Mutating an antibody Fv against ribonuclease P protein component 4

The target was ribonuclease P protein component 4 from Candidatus Woesearchaeota, or possibly one domain of it. Ribonuclease P is the enzyme that trims the 5′ end of precursor tRNAs.

Target sequence: MQIKGKRRHKRKPSKAVGNAKTLVSRLFSMADEANDRSLADRYVQIARKTAMKVKLKLDSCFKRRYCHNCHTYLRPSVNCRVRLRKNMVVYYCLDCKHFNRIGYKKKIQP

Starting Fv: VH: EVQLVESGGGLVKPGGSLKLSCTASGFSFNYYSMSWVRQTPEKRLEWVAFISYNGRYKYYPDTVKGRFTISRDNAENTLYLQMSSLKSEDTAIYYCARRYGSGFDYWGLGTTLTVSS VL: DIQMTQSPSSLSASLGGRVTITCKASQDVDGDLAWYQHKPGKGPRLLIHYASQLLPGIPSRFSGSGSGRDYSFSISNLEPEDVATYYCLQHDYGFSFGAGTKLELK

Predicted complex (target, then binder):
């Protein structure tokens, strides 16, 4: 006799929030592929503005890709320095001298 | 091929002014932050000015702050250093340098400023 | 303001030999140190960044090491083209160069 799982009522995310998540992800992909830093920075600016309009909190994977002070797209071999500290990754923006600290949890090793 | 060509050096009396230029080619100029670095007659290297890739951030050591202004024209692939209130201590070879990571990976050949009465 | 104390101020060494140059920072710079070669009539050339990482195209006879405040640069198997002045550069807490080391052949 199999126990049938309950189907829970789930509230749908707003269409505006879903659309914003998709656009933000695409804009960060476009920033990564851009050959022009001004263009990459513009994509970051648009992504941030889009997220703020719908109060979308950016995932940490996007927060690591730009400086939180000057909002430039970060590329470790070009304009930022990356250091590991205890429970953090520190991205130092070499243009504006801001330390961008991103916390992380310890991974389980095999 | 990355090239940085400085120009505008010369002989200037104390208190004078001079503007240096650096023309960039062989790379996307507006992708990189830039600096001026000078070599004194004593063969010391001294950083003089920094400008971010978009011109938004500019930094100077105290020895030149208020007298020197770095600027860039990304449409013309050109870096500038406007120098005023020149002193004999400003006599040096001035290099244009491209920022790469924590250093400067390409430098020009330099242009010489002599400040003498 | 970070001060970089570079030693020695000059060196004389034989072809095929090995030399070592040191830089001591006035405070911990966490490996943010570069080494440059400078020849008369040319712009400085970046050899090593992040204390020990050679730039592409730099011969492996050049090496760097160190941490904290204390850093070393070595050239092994010296060649005539290595005659130059060498500088360390600290970045991030201000741009500070060492005073330079002039290398000559005996």
């Amino acid at each position: 006799m199999q126990i049938k799982g309950k189907r829970r009522h789930k509230r749908k995310p707003s269409k505006a929030v879903g659309n914003a998540k998709t656009l933000v992800s695409r804009l960060f992909s476009m920033a990564d592929e851009a050959n022009d830093r001004s263009l990459a920075d513009r994509y970051v600016q648009i992504a941030r503005k889009t997220a703020m309009k719908v109060k979308l909190k950016l995932d940490s994977c996007f927060k690591r890709r730009y400086c939180h002070n000057c909002h430039t797209y970060l590329r470790p071999s070009v304009n930022c320095r990356v250091r590991l500290r205890k429970n953090m990754v520190v991205y130092y923006c070499l243009d504006c001298k801001h330390f961008n600290r991103i916390g992380y949890k310890k991974k389980i090793q095999p | 091929e990355v090239q940085l060509v400085e120009s505008g050096g010369g002989l200037v009396k104390p208190g004078g002014s001079l503007k240096l230029s650096c023309t960039a080619s062989g790379f996307s100029f507006n992708y990189y932050s830039m600096s001026w670095v000078r070599q004194t007659p004593e063969k010391r290297l001294e950083w003089v000015a920094f400008i971010s890739y978009n011109g938004r951030y500019k930094y100077y050591p105290d020895t030149v702050k208020g007298r020197f202004t770095i600027s860039r024209d990304n449409a013309e692939n050109t870096l500038y250093l406007q120098m005023s209130s020149l002193k004999s201590e400003d006599t040096a070879i001035y290099y244009c340098a491209r920022r790469y990571g924590s250093g400067f990976d390409y430098w020009g050949l330099g242009t010489t400023l002599t400040v003498s009465s | 303001d970070i001060q970089m104390t570079q030693s020695p101020s000059s060196l004389s060494a034989s072809l095929g030999g090995r030399v070592t140059i040191t830089c001591k920072a006035s405070q911990d710079v966490d490996g943010d140190l570069a080494w440059y070669q400078h020849k008369p009539g040319k712009g400085p050339r970046l050899l090593i960044h992040y204390a020990s990482q050679l730039l592409p195209g730099i011969p492996s006879r050049f090496s760097g090491s160190g941490s904290g405040r204390d850093y070393s640069f070595s050239i092994s198997n010296l060649e005539p083209e290595d005659v130059a002045t060498y500088y360390c550069l600290q970045h991030d807490y201000g741009f500070s160069f060492g005073a330079g080391t002039k290398l000559e052949l005996k």

The site spanned a helix bearing Arg37 and Asp41, loops bearing Cys70, Val78, Leu94 and Asp95, and strands bearing Arg81, Arg83, Arg85 and Lys97. The light chain faced the strand arginines, and the heavy chain covered the helix and loops. Binder residues carry H: or L: for the heavy or light chain, target residues have no prefix, and numbering is sequential along each chain.

All structures and binding changes were computed, and none was checked by experiment. Each variant was built on and compared with the parent, the best design up to that point.

L:D30W was predicted to weaken binding. In CDR-L1, L:Asp30 had formed salt bridges with Arg83 and Arg85, and its backbone hydrogen-bonded to Arg83. The variant could not be placed reliably on the target, but a bulky neutral indole presumably made a poor substitute for a carboxylate between two arginines.

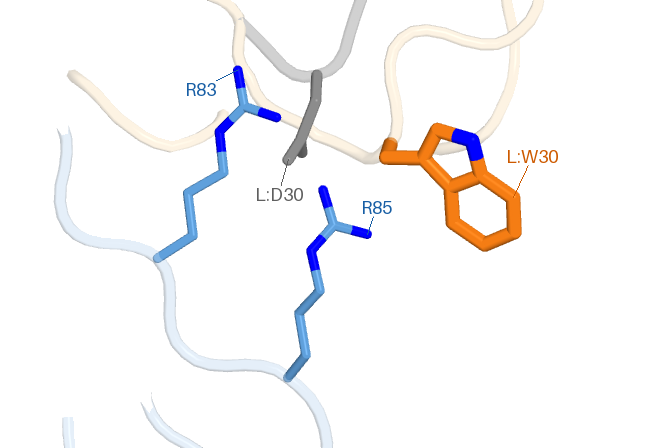
L:D30W beside Arg83 and Arg85, with the old side chain in gray, the new one in orange and target residues in blue. Each close-up shows one of several predicted models, with close polar atoms joined by dashes; the discussion ignores those that don't recur across predictions.

H:N30F underperformed in silico. H:Asn30, in CDR-H1, had only grazed Asp36, and the variant's binding mode was uncertain. So small a contact did little to explain the result, though a phenyl ring may have suited this polar edge badly.

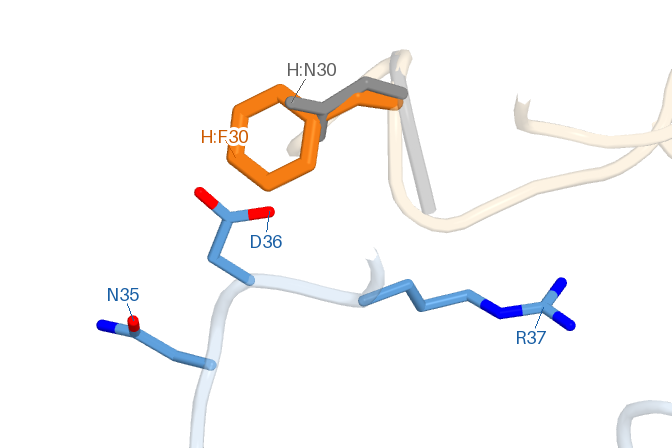
H:N30F near Asn35, Asp36 and Arg37.

Combining H:Y31G with H:Y59R gave a large predicted loss. H:Tyr31 had lain against Asn35, Asp36 and Arg37, hydrogen-bonding to Arg75 and, through its backbone, to Arg37. In CDR-H2, H:Tyr59 had bonded to the Asp95 backbone and rested on Lys97. No dependable complex emerged. Glycine removed a broad packing surface and arginine put a positive charge near a lysine, so either could have been responsible.

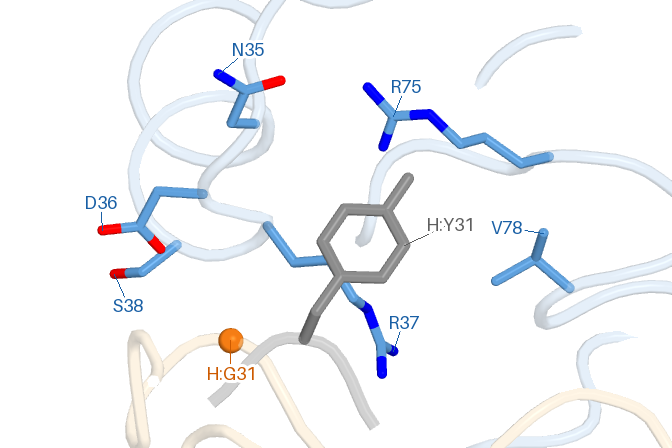
H:Y31G with Asn35, Asp36, Arg37 and Arg75.

With H:Y57N, predicted binding weakened. The CDR-H2 tyrosine had covered Cys70 and Cys96. The variant's placement was unresolved, but a short polar amide probably could not cover those cysteines as a ring did.

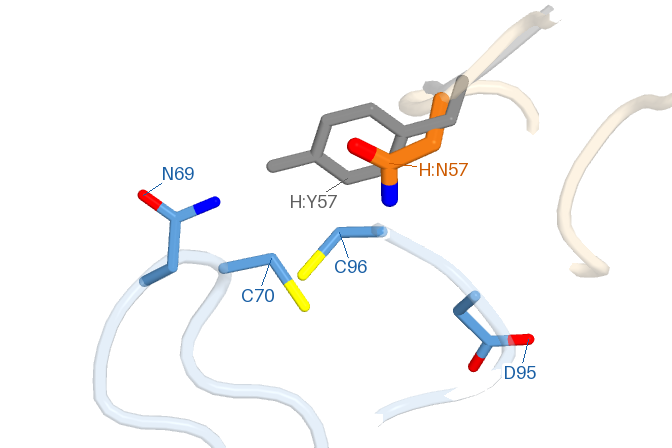
H:Y57N beside Cys70 and Cys96.

H:G101P was predicted to strengthen binding. Glycine in CDR-H3 had hardly reached Ser77, Val78 and Leu94, whereas proline packed against all three and Cys80. H:Tyr32 also gained contact with Val78, and H:Arg99 with Leu94, although H:Arg99 now lay near the like-charged Arg81. The proline ring likely filled a largely nonpolar gap and may have stiffened the loop. This variant became the parent.

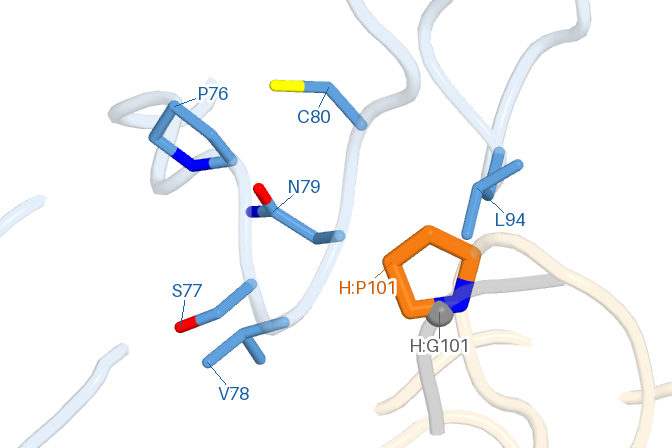
H:G101P among Ser77, Val78, Cys80 and Leu94.

The pair H:Y53A and L:Y50F underperformed badly in silico. H:Tyr53 had packed on Arg37 and hydrogen-bonded to Asp41, while L:Tyr50 in CDR-L2 had leaned on Arg81. The model gave no trustworthy geometry. Alanine gave up both ring and hydroxyl, making it the likelier cause, but the two mutations were not separated.

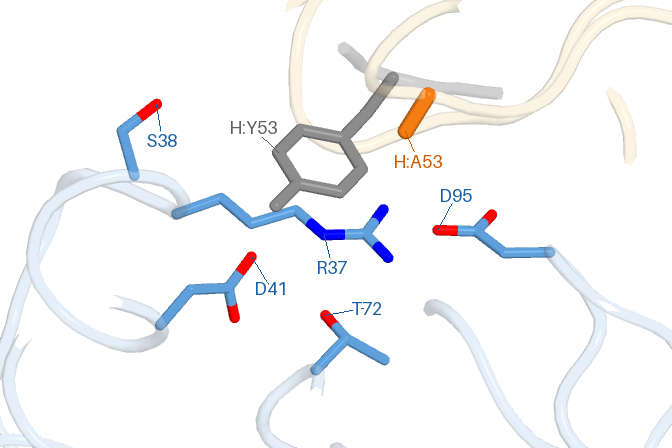
H:Y53A near Arg37, Asp41 and Thr72.

L:H91D left predicted binding about the same. This CDR-L3 position kept its backbone hydrogen bond to Arg81, and aspartate added a salt bridge to it. Elsewhere, H:Tyr53 gained contacts with Thr72 and Asp95, but H:Pro101 and H:Arg99 came off Leu94. Gains and losses may have cancelled, and the parent was retained.

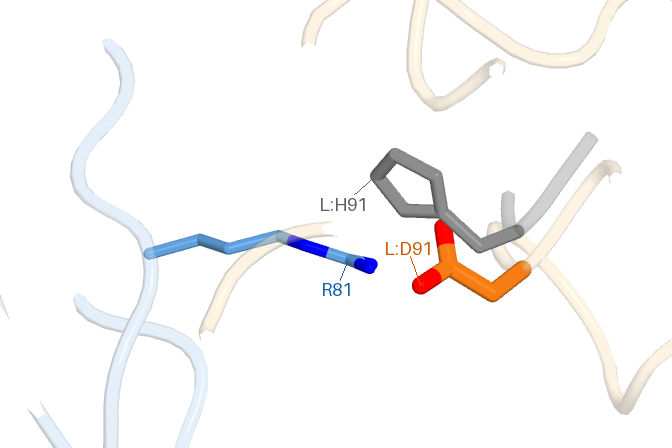
L:H91D beside Arg81.

A predicted loss followed H:Y59E together with L:Y50Q. Glutamate formed a salt bridge with Lys97 but gave up the tyrosine's bond to the Asp95 backbone. Glutamine no longer packed on Arg81 and only brushed Arg83, and CDR-H1 lost contacts with Asn35, Asp36 and Val78. The new charge pair apparently did not make up for what was lost with the two rings.

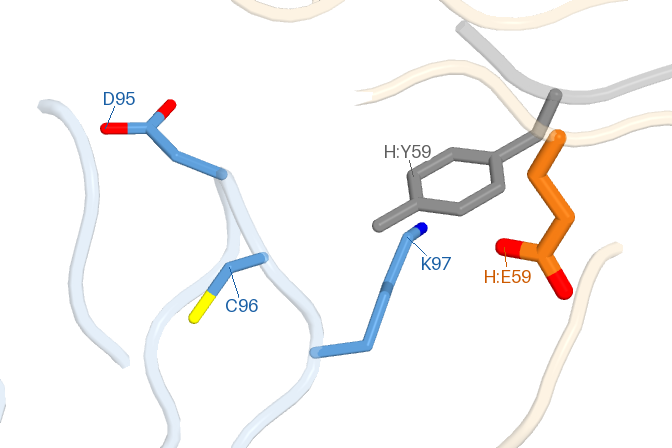
H:Y59E with Asp95, Cys96 and Lys97.

H:Y31F with L:G94D outperformed the parent in silico. Phenylalanine kept the packing on Asn35, Asp36, Arg37 and Arg75 and the backbone bond to Arg37, while losing the Arg75 hydrogen bond and the Val78 contact. L:Asp94, like the glycine before it, made no lasting contact. New contacts joined H:Asn30 to Asp36, H:Pro101 to Arg81 and L:Tyr93 to Lys97. The hydroxyl thus seemed dispensable, though neither mutation could be credited alone. Both were carried forward.

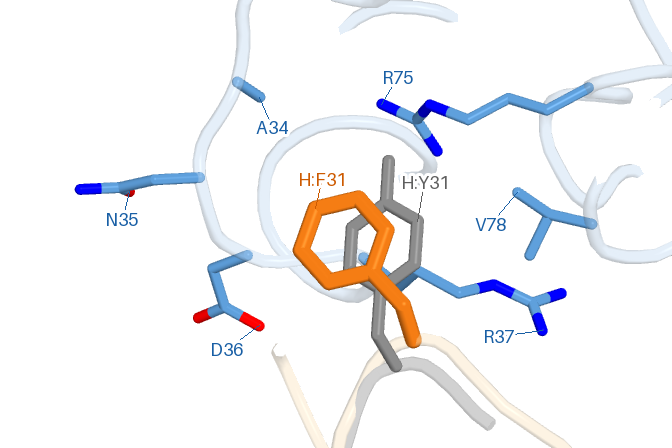
H:Y31F against Asn35, Asp36, Arg37 and Arg75.

L:D92S brought a predicted gain and became the parent. Serine kept the backbone hydrogen bond to Arg81 but dropped the salt bridge, so the contacts did not explain the improvement. With L:Asp32 already paired to Arg81, a second carboxylate may have cost more to desolvate than it returned.

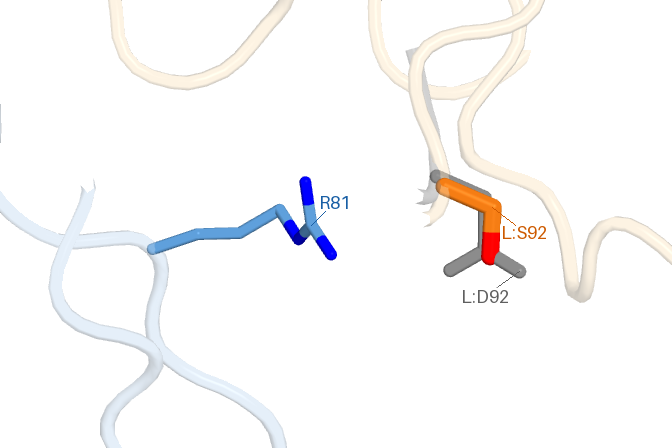
L:D92S beside Arg81.

L:D32N made no clear difference in silico and was not kept. In CDR-L1, salt bridges to Arg81 and Arg83 became hydrogen bonds, and packing on Arg81 persisted, while L:His91 lost its side-chain bond to that arginine. A neutral partner of similar shape seemed sufficient here.

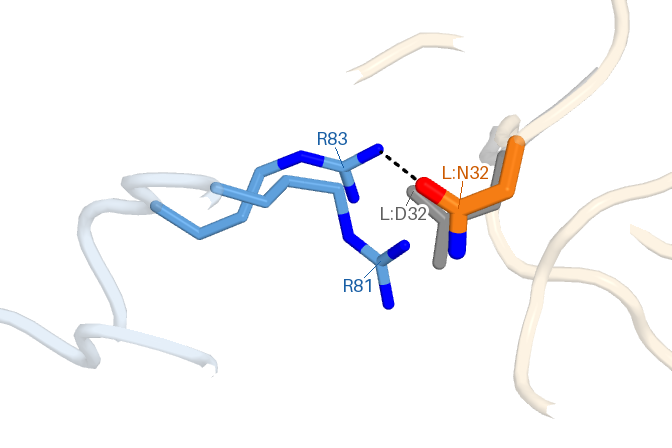
L:D32N with Arg81 and Arg83.

H:Y53E plus L:D30Q was predicted to weaken binding sharply. In the parent, H:Tyr53 engaged Arg37 and Asp41, and L:Asp30 formed a salt bridge with Arg85. The variant had no reliable docked arrangement. Glutamate would have brought negative charge toward Asp41, and glutamine could not keep the salt bridge. Either fitted the earlier losses involving these positions.

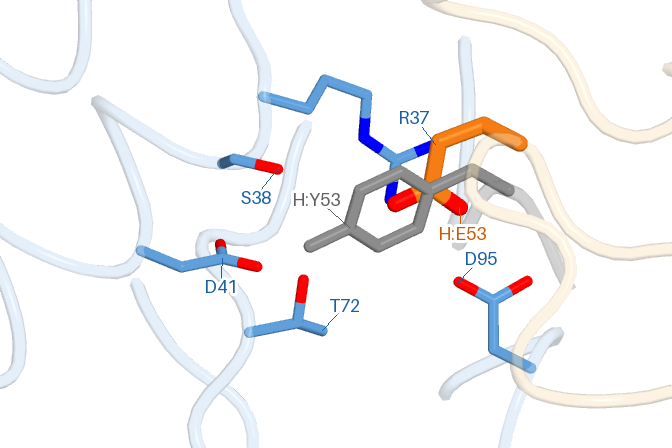
H:Y53E near Arg37, Asp41 and Asp95.

For H:R56K with L:H91Y, predicted binding was essentially unchanged, and the parent stayed. Lysine in CDR-H2 lost the arginine's hydrogen bond to the Cys70 backbone. Tyrosine replaced the histidine's side-chain bond to Arg81 with packing and kept the backbone bond, and H:Pro101 gained a backbone bond to Arg81. The effects may have been small or offsetting.

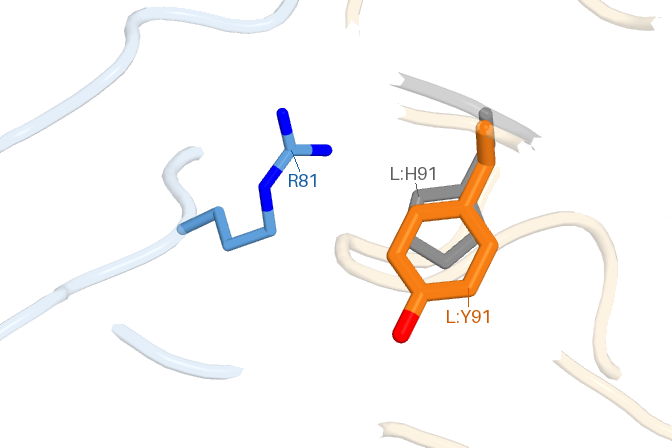
L:H91Y beside Arg81.

H:F50R and L:S92L together produced a large predicted loss. Arginine in CDR-H2 bonded to the Leu94 backbone instead of packing on Asp95, and H:Ser33 lost its hydrogen bond to Asp95. Leucine lost the backbone bond to Arg81 and only skimmed that residue and the target's Tyr92. A new salt bridge from L:Asp94 to Lys97 did not rescue the variant, which seemed to be loosened at both Asp95 and Arg81.

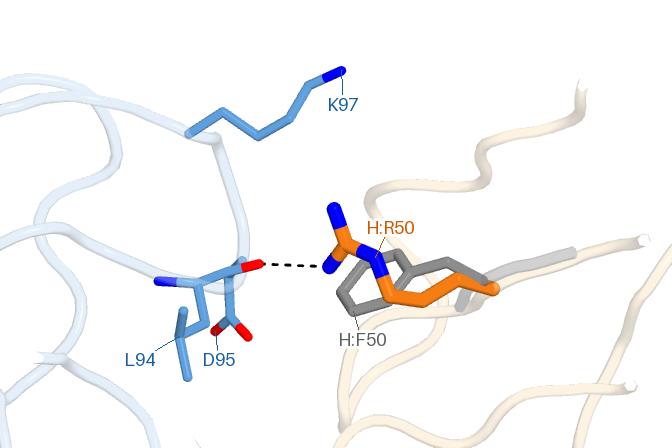
H:F50R near Leu94, Asp95 and Lys97.

L:H91Q strongly underperformed in silico. Glutamine kept the backbone bond to Arg81 but not the side-chain one, and L:Tyr93 came away from the target's Tyr92. These changes did not account for so large a drop, since the same side-chain bond had disappeared in other variants without a penalty.

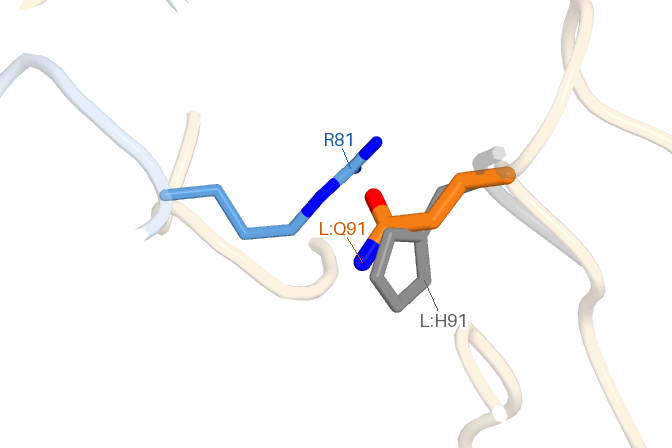
L:H91Q beside Arg81.

Predicted binding fell steeply with H:F31Q and H:R99W. Glutamine added hydrogen bonds to Asp36 and the Arg37 backbone but lost the ring's packing on Asn35 and Arg75. Tryptophan removed the like-charge approach to Arg81, yet made only glancing contact with Val78 and Leu94, where arginine had packed on the latter. Neighbouring contacts with Val78, Cys80 and Asp95 also went. Lost packing plausibly outweighed the new polar bonds, whichever mutation dominated.

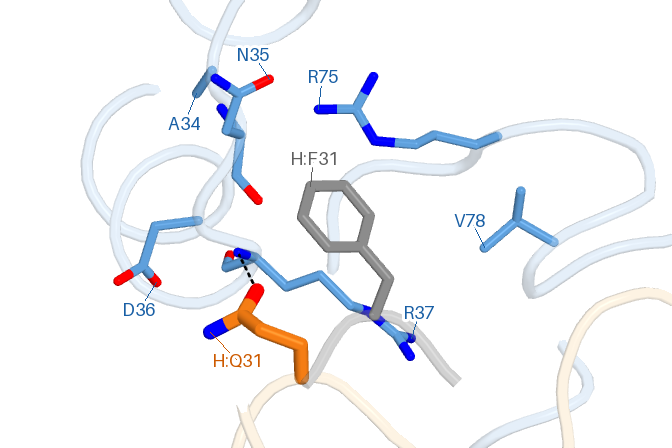
H:F31Q with Asn35, Asp36, Arg37 and Arg75.

H:G55S with H:Y100T was predicted to strengthen binding, and both passed into the parent. Position H:55 in CDR-H2 made no persistent contact before or after. In CDR-H3, threonine touched Ser77 and Leu94 as lightly as tyrosine had and also brushed Val78. H:Asn30 gained a bond to the Arg37 backbone, while L:His91 lost its side-chain bond to Arg81. Direct contacts explained little, and a change in loop conformation was one possibility.

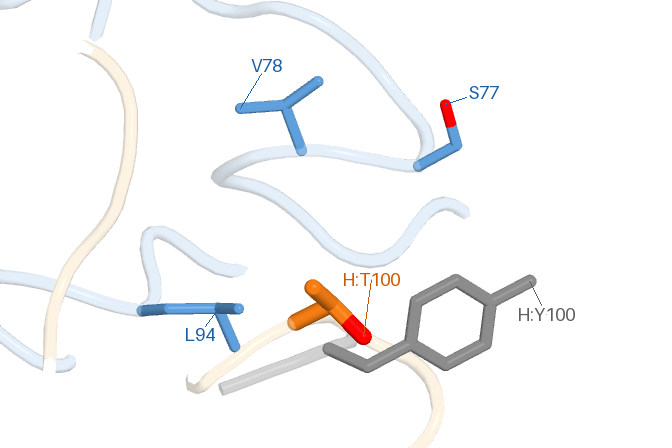
H:Y100T near Ser77, Val78 and Leu94.

The combination of H:S33R and H:R99S gave a large predicted loss. Arginine in CDR-H1 lay against Leu94 and Asp95 without forming a salt bridge, and the serine's hydrogen bond to Asp95 was gone. H:Ser99 made no stable contact, leaving the packing on Leu94 from that position unreplaced. H:Asn30, H:Tyr32 and H:Phe50 lost contacts too. Crowding at H:33, a gap at H:99, or both may have unseated the heavy chain.

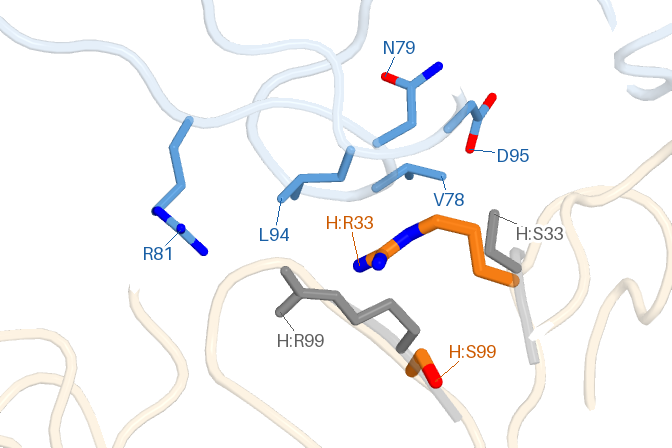
H:S33R and H:R99S near Arg81, Leu94 and Asp95.

The best design carried H:Y31F, H:G55S, H:Y100T, H:G101P, L:D92S and L:G94D. It far outperformed the starting Fv in silico, and its interface was modelled with confidence.

Final Fv: VH: EVQLVESGGGLVKPGGSLKLSCTASGFSFNFYSMSWVRQTPEKRLEWVAFISYNSRYKYYPDTVKGRFTISRDNAENTLYLQMSSLKSEDTAIYYCARRTPSGFDYWGLGTTLTVSS VL: DIQMTQSPSSLSASLGGRVTITCKASQDVDGDLAWYQHKPGKGPRLLIHYASQLLPGIPSRFSGSGSGRDYSFSISNLEPEDVATYYCLQHSYDFSFGAGTKLELK

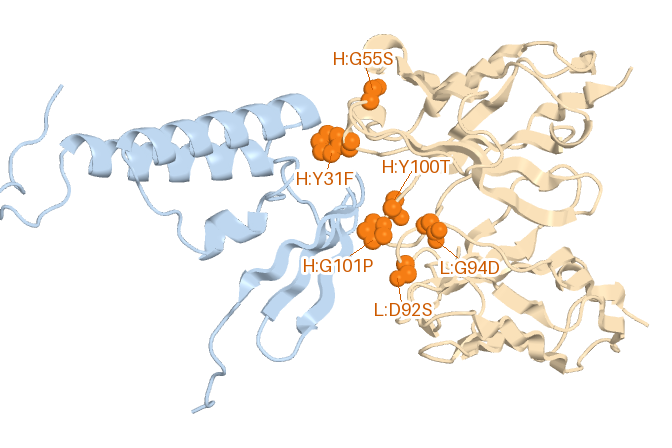
The final complex, with the target in pale blue, the binder in pale orange and side chains that differ from the start as orange spheres.

On the heavy chain, the predictions favored close packing, much of it aromatic: a ring at H:31 over Asn35 to Arg37, and tyrosines at H:53 for Arg37 and Asp41, H:57 for Cys70 and Cys96, and H:59 for Asp95 and Lys97. They favored proline at H:101 against Val78, Cys80 and Leu94, with H:Arg99 also on Leu94, and H:Ser33 and H:Phe50 around Asp95. Of these, only H:57 and H:101 were tested singly.

On the light chain, they favored aspartate at L:30 for Arg83 and Arg85, and, around Arg81, aspartate or asparagine at L:32, tyrosine at L:50 and serine at L:92, with backbone bonds from L:91 and L:92. They disfavored bulky rings at H:30 and L:30, glutamine at L:91, and variants that stripped out contacting rings or placed arginine near Asp95. Despite the many charges on this target, extra salt bridges did not reliably improve predicted binding.